# Design review: a nanobody against a Sel1 repeat protein

The starting design was a 113-residue nanobody (VHH) modelled against a Sel1 repeat-containing protein from Rhodanobacteraceae.

Starting design: QVQLVESGGGLVQPGRSLRLSCAASGYRANLNLMAWYRQAPGKQRELVASILRSGMMRYADSVKGRFTISRDNGKNTVYLQMNSLKPEDTAVYYCNVGTSDYWGQGTQVTVSS

Target: MKGRDQRYKTALKLMQRGGDVAKAHALLAAAADDGDAFSIYALGTWRLHGFFLKKNLREAARLLRLAADADVAYACFDLAICYEQGEGVKKNLSHAAKYYLRAFLLGDEESAASVERIFCWYGSELNLRAISKEFVRATRLS

Predicted structure:
């Protein structure tokens, strides 16, 4: 039942029509300044890919972390990729695994395959005790 | 590694339509951003359209209003509906995911009388 910030909704509609990018950006920036997690996430993805804004991986990771701290599932997923690839942050497979798992537990079903893959491919390199603690913590939050 | 399979190109007359598709598969691919690029002979590859997982879209000015990008997040597939085709749309069309250096073979679109 929780609504998203109206400025985010308006920006999304504008950008789904391929429309006024400058207006959409201004709306997202204002909402992000007020702490709207989905607007922060959107700007993070713009920096991650150079979508309208100059690509900036360090800023993208910073924005993705802010949104992930506010439980935006896609931000957790995209941040996990950043840790897995070392994009904008130092490569860290245990952090990647934790964020993939968190994204899955927050409802991003796409992350399940990434969780399975990272354990299958890198299991011996992971901090399993830390990841197990995160799994227990995340399941208690639901 | 990500794998990209473009399809739907062909030879058509001006004013006609084509629909391109690209399925993305593989590991470690950032599938949040999906895009279509094109490259005409002797020219640099240029962005045609891109779409974020959220549905936010971007178009090159030369195709705005004629081309529509869309995606099926469940299939990791991106589409490009190309209406009112012009001879200057003739190019090899490539899809891309994230900002990766991976490029497939592309699909040829030729618009000629």
């Amino acid at each position: 039942m929780k609504g998203r910030d109206q400025r985010y909704k308006t920006a999304l509609k504008l950008m789904q029509r391929g429309g006024d990018v400058a207006k959409a950006h201004a709306l997202l920036a204002a909402a992000a300044d007020d702490g709207d997690a989905f607007s922060i996430y959107a700007l993070g993805t713009w920096r991650l890919h150079g979508f309208f804004l100059k690509k900036n991986l360090r800023e993208a990771a910073r924005l993705l972390r802010l949104a992930a701290d506010a439980d935006v599932a896609y931000a957790c997923f995209d941040l996990a990729i950043c840790y897995e690839q070392g994009e904008g942050v130092k490569k860290n497979l245990s952090h990647a695994a934790k964020y993939y798992l968190r994204a899955f537990l927050l409802g991003d079903e796409e992350s399940a395959a990434s969780v399975e893959r990272i354990f299958c491919w890198y299991g011996s390199e992971l901090n399993l005790r830390a990841i197990s603690k995160e799994f227990v913590r995340a399941t208690r939050l639901s | 590694q990500v794998q990209l399979v473009e399809s739907g190109g062909g030879l058509v007359q001006p004013g006609r339509s084509l629909r391109l598709s690209c399925a993305a598969s593989g590991y470690r691919a950032n599938l949040n951003l999906m895009a279509w690029y094109r490259q005409a002979p002797g020219k640099q590859r240029e962005l045609v359209a891109s779409i974020l997982r959220s549905g936010m879209m971007r178009y090159a000015d030369s195709v705005k209003g004629r081309f529509t990008i869309s995606r099926d997040n469940g299939k990791n597939t991106v589409y490009l509906q190309m209406n009112s085709l012009k001879p200057e749309d003739t190019a090899v069309y490539y899809c891309n995911v994230g900002t990766s250096d991976y490029w497939g073979q592309g699909t040829q679109v030729t618009v000629s009388s």

Every structure, and every verdict on whether binding rose, fell or held, was computed rather than measured. Numbering is sequential along each chain, not by an antibody scheme.

The binder sat mainly on its CDR2. Its Met56 lay against target Leu12, Met15, Trp46 and Phe51, and its Leu33, Leu52 and Arg58 also gathered around that phenylalanine. Binder Arg53 formed a salt bridge with target Glu110, while Tyr59 rested on target Gly18. Each variant was compared with the baseline, the best design up to that point.

## R28L

R28L in CDR1 was predicted to leave binding about as it was. It removed a positive charge near target Lys91, but the leucine found no lasting partner. Relieving that repulsion apparently mattered little, and Arg28 stayed.

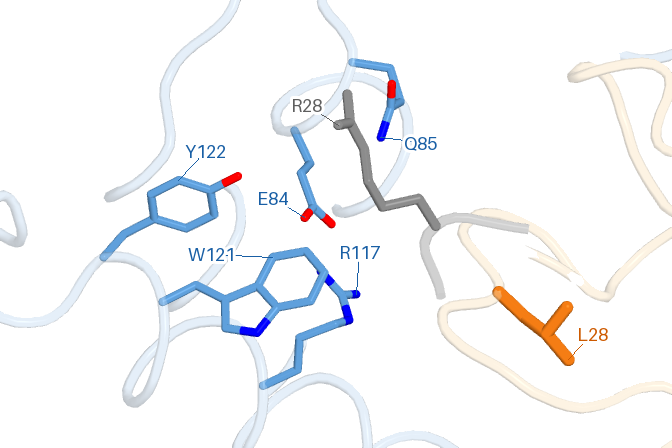
R28L near target Glu84, Arg117 and Trp121, with the old side chain gray, the new one orange and target residues blue. These views use one predicted model apiece and draw its polar contacts as dashes; the text goes by what most predictions agree on, which may be fewer bonds.

## M56F and R58K

The calculations estimated that M56F with R58K hardly changed binding. Phe56 reached further among the target's helices, adding Tyr8, Ala11, Leu28 and Ala42 while leaving Phe51. Lys58 lay on target Phe51 and Phe52, as arginine had. Losses elsewhere may have offset any gain, including the Glu110 salt bridge and the backbone hydrogen bond between binder Met57 and target Met15. The baseline stood.

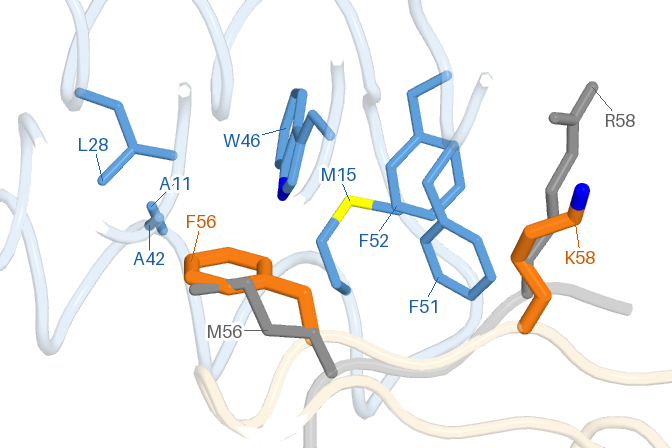
M56F and R58K with target Met15, Trp46, Phe51 and Phe52.

## M56F, M57A and R58K

With M56F, M57A and R58K, the binder was expected to engage the target more readily, and all three were carried forward. Phe56 and Lys58 sat as in the preceding variant, so M57A made the difference in this setting. Alanine only grazed the target where methionine had leaned on its Gln16, but binder Tyr59 gained a hydrogen bond to the Gln16 backbone, and Arg53 paired with target Asp108. The smaller side chain may have let the loop settle better.

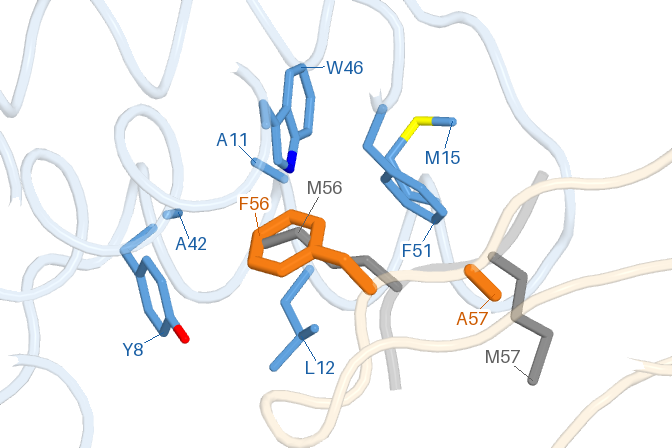
M56F and M57A with target Tyr8, Leu12, Met15 and Trp46.

## A57N

Taken alone, A57N was predicted to bind far less tightly than the baseline and was dropped. Like alanine, asparagine only brushed target Met15, Gln16, Phe51 and Phe52. However, binder Tyr59 lost its hold on Gln16 and Gly18, and Arg53 lost Asp108. A larger, polar group here probably displaced the loop without earning a hydrogen bond of its own.

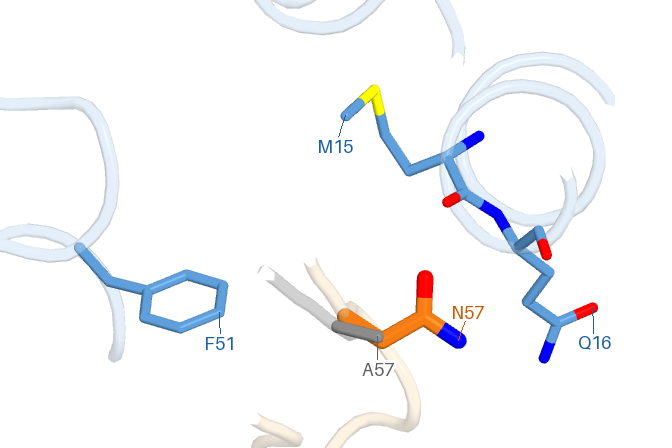
A57N beside target Met15, Gln16 and Phe51.

## R53H, G55S and Y59V

For R53H, G55S and Y59V together, the prediction was reduced binding, and none was kept. His53 traded the salt bridge to target Asp108 for hydrogen bonds to Tyr41 and Asp78. Ser55 remained as peripheral as glycine, and Val59 lost tyrosine's contacts with target Gln16 and Gly18. Either loss could have contributed.

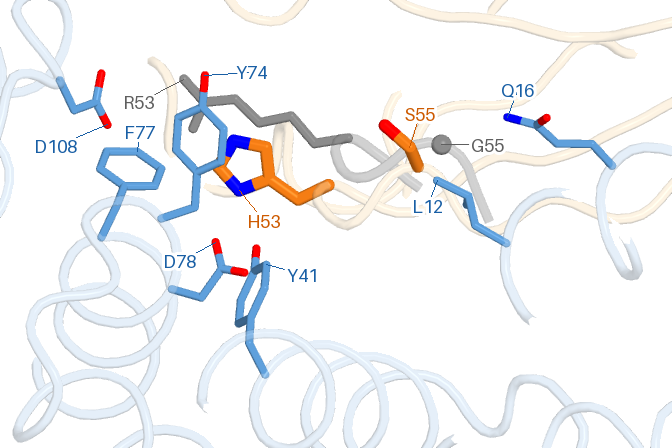
R53H and G55S with target Gln16, Tyr41, Asp78 and Asp108.

## Y59R

Y59R weakened predicted binding and was set aside. Arginine preserved the hydrogen bond to the target's Gln16 backbone but not the packing against Gln16 and Gly18, while binder Arg53 switched from target Asp108 to Asp78. This suggested that tyrosine's flat ring mattered beyond its hydrogen bond.

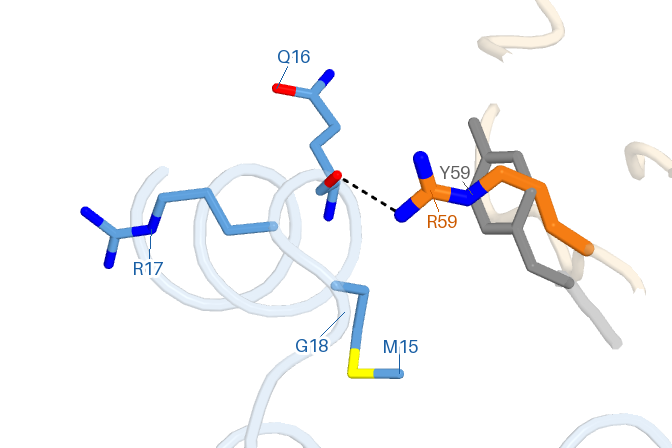
Y59R beside target Gln16, Arg17 and Gly18.

## L52E

Modelling indicated that L52E diminished binding, so leucine stayed. Glutamate retained contact with target His49 and Phe51 and added hydrogen bonds to Thr45 and His49. Those bonds probably could not repay the cost of stripping water from a carboxylate beside an aromatic surface.

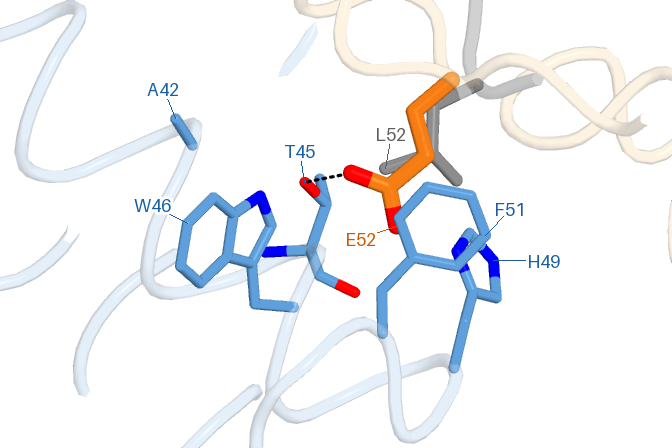
L52E with target Thr45, His49 and Phe51.

## Y59T

Carrying Y59T, the binder was expected to bind less readily, and the baseline held. Threonine made no persistent contact, giving up target Gln16 and Gly18. Like valine, it seemed too short to reach them.

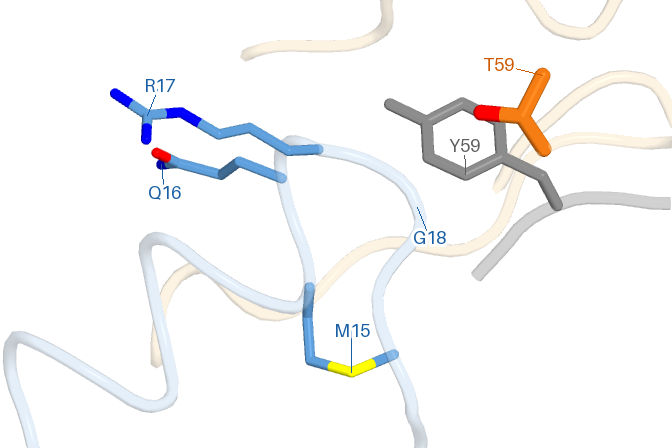
Y59T near target Gln16, Arg17 and Gly18.

## S50K, S54F and G55V

The S50K, S54F and G55V variant came out far below the baseline in predicted binding and was discarded. The small original residues had skimmed the target, Ser50 at Phe51 and the others around Leu12. Added bulk may have crowded the interface, but the variant could not be placed reliably, leaving no contacts to interpret.

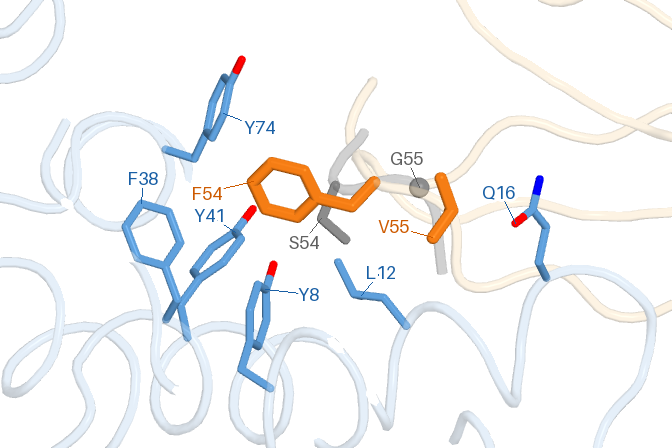
S54F and G55V with target Tyr8, Leu12, Gln16 and Tyr41.

## N30K and L33P

The computed verdict on N30K with L33P was enhanced binding, and both entered the baseline. Asn30 had grazed target Ile81, whereas Lys30 had no stable partner. Pro33 rested on target His49, where leucine had favored Phe51. Binder Tyr27 and Asn32 gained hydrogen bonds to target Glu84 and His49, respectively. Proline may have usefully stiffened CDR1, although neither substitution was tested alone.

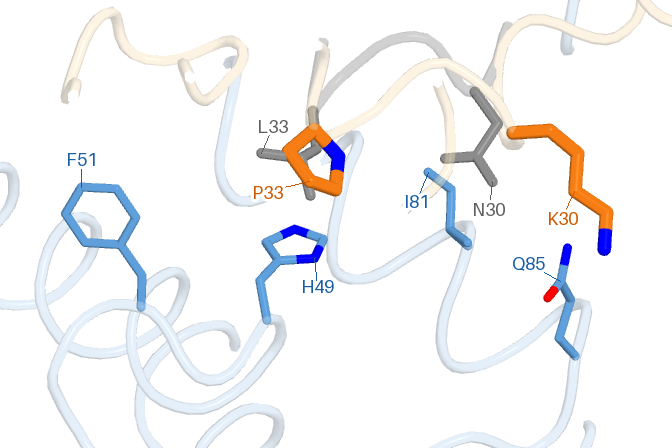
N30K and L33P with target His49, Phe51 and Ile81.

## S54D

S54D strengthened predicted binding and was carried forward. Aspartate lay against target Tyr41 just as serine had, so the contacts did not explain the gain.

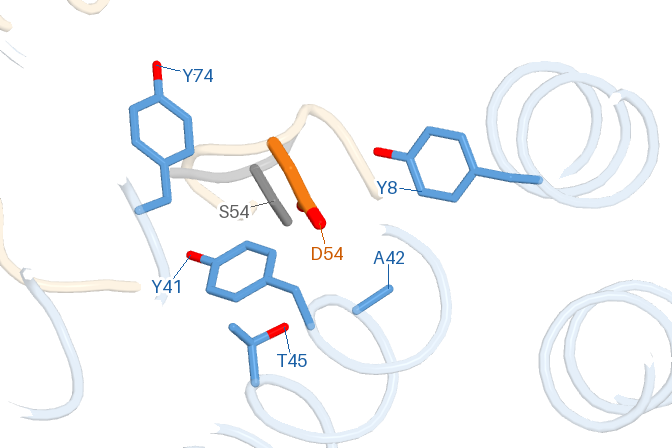
S54D with target Tyr8, Tyr41 and Tyr74.

## I51F

I51F was estimated to diminish binding and was not kept. Either side chain at binder position 51 made only glancing contact with the target's own Phe51. Binder Asn73 lost a hydrogen bond to target Tyr74, so the larger ring may have acted indirectly by shifting the neighbouring framework.

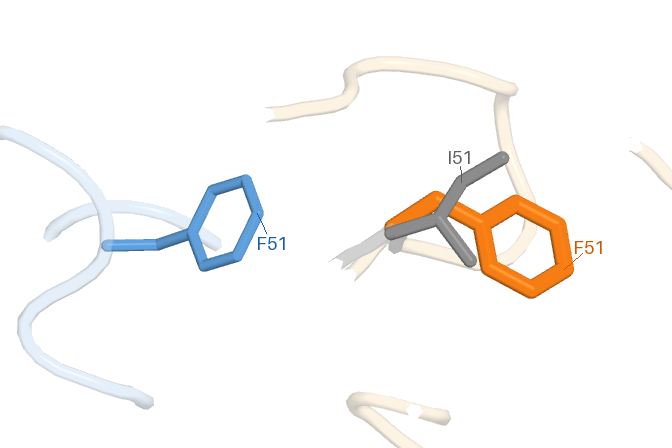
Binder substitution I51F beside the target's Phe51.

## K58V

With K58V, the binder was expected to bind much as before, and lysine remained. Valine kept contact with target Phe51 and exchanged Phe52 for Val21. Nonpolar contact therefore seemed more important here than positive charge.

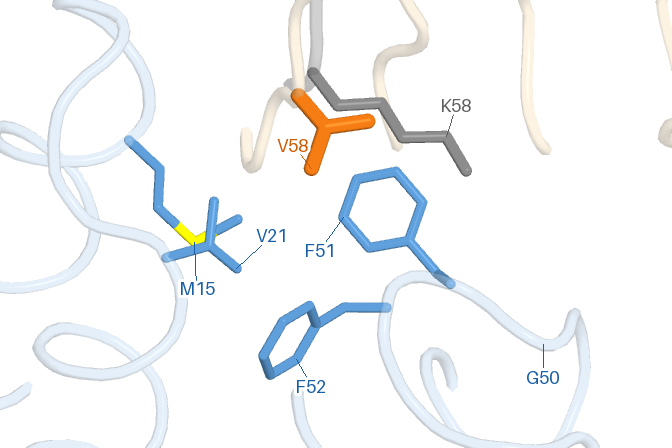
K58V with target Val21, Phe51 and Phe52.

## G55A

On its own, G55A was predicted to bind about as tightly as the baseline, which kept glycine. Both residues only skirted target Leu12 and Gln16. There appeared to be room for a methyl group, but no reward for it.

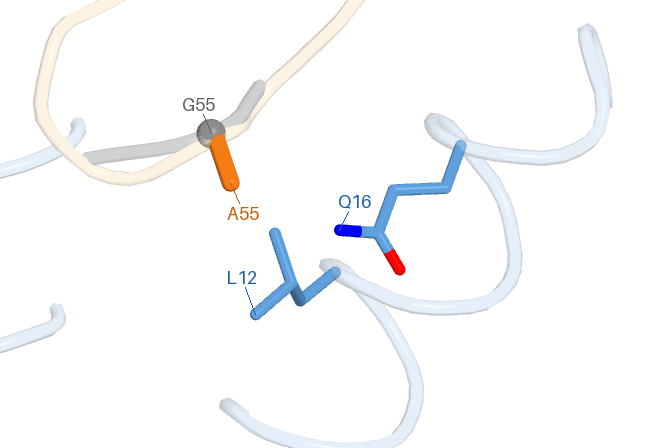
G55A near target Leu12 and Gln16.

## S50K, L52W and A57R

The prediction for S50K, L52W and A57R was sharply reduced binding, and the baseline stood. Ser50 and Leu52 had rested against target Phe51, with Ala57 close by. No dependable bound arrangement emerged for the variant. Overcrowding around that ring was a plausible cause, though no single substitution could be blamed.

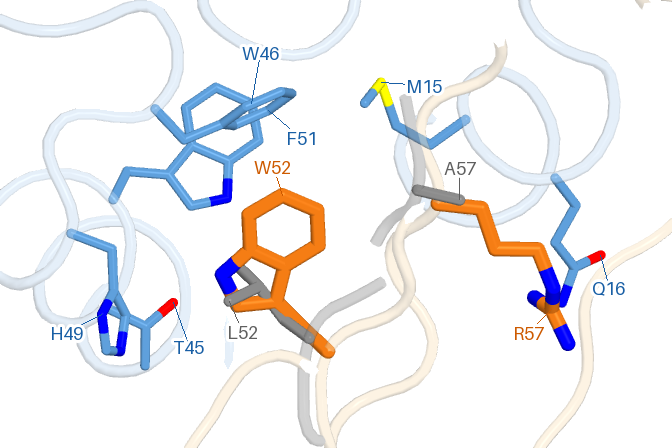
L52W and A57R with target Met15, Trp46, His49 and Phe51.

## The resulting design

The best design combined N30K, L33P, S54D, M56F, M57A and R58K. It was predicted to bind far better than the start, with a confidently modelled interface.

Final sequence: QVQLVESGGGLVQPGRSLRLSCAASGYRAKLNPMAWYRQAPGKQRELVASILRDGFAKYADSVKGRFTISRDNGKNTVYLQMNSLKPEDTAVYYCNVGTSDYWGQGTQVTVSS

In this complex, binder Lys30 did find partners, lying along target Phe77 and Glu110 and hydrogen bonding to the Glu110 backbone.

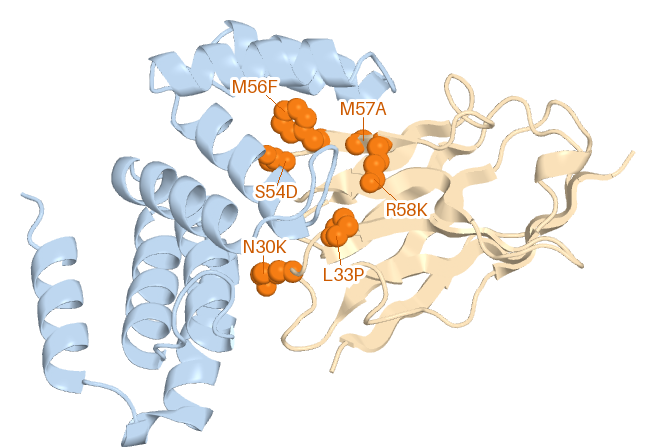
The final complex, with the target pale blue, the binder pale orange and side chains changed from the start as orange spheres.

## What the target wants from a binder

The predictions favored a nonpolar centre built on CDR2: aromatic Phe56 among target Leu12, Met15 and Trp46, uncharged Leu52 against His49 and Phe51, and an aliphatic stretch at binder position 58. Phe56 and Lys58 paid off only alongside a small alanine at 57. At the edges, the favored design used Tyr59 to both pack and hydrogen bond at target Gln16 and Gly18, and Arg53 to pair with acidic Asp108 and Glu110. Binder Asp54 helped, as did Lys30 with Pro33.

The predictions disfavored glutamate at binder position 52, asparagine at 57, phenylalanine at 51, loss of the ring at 59, and combinations of bulkier residues across 50, 52, 54, 55 and 57.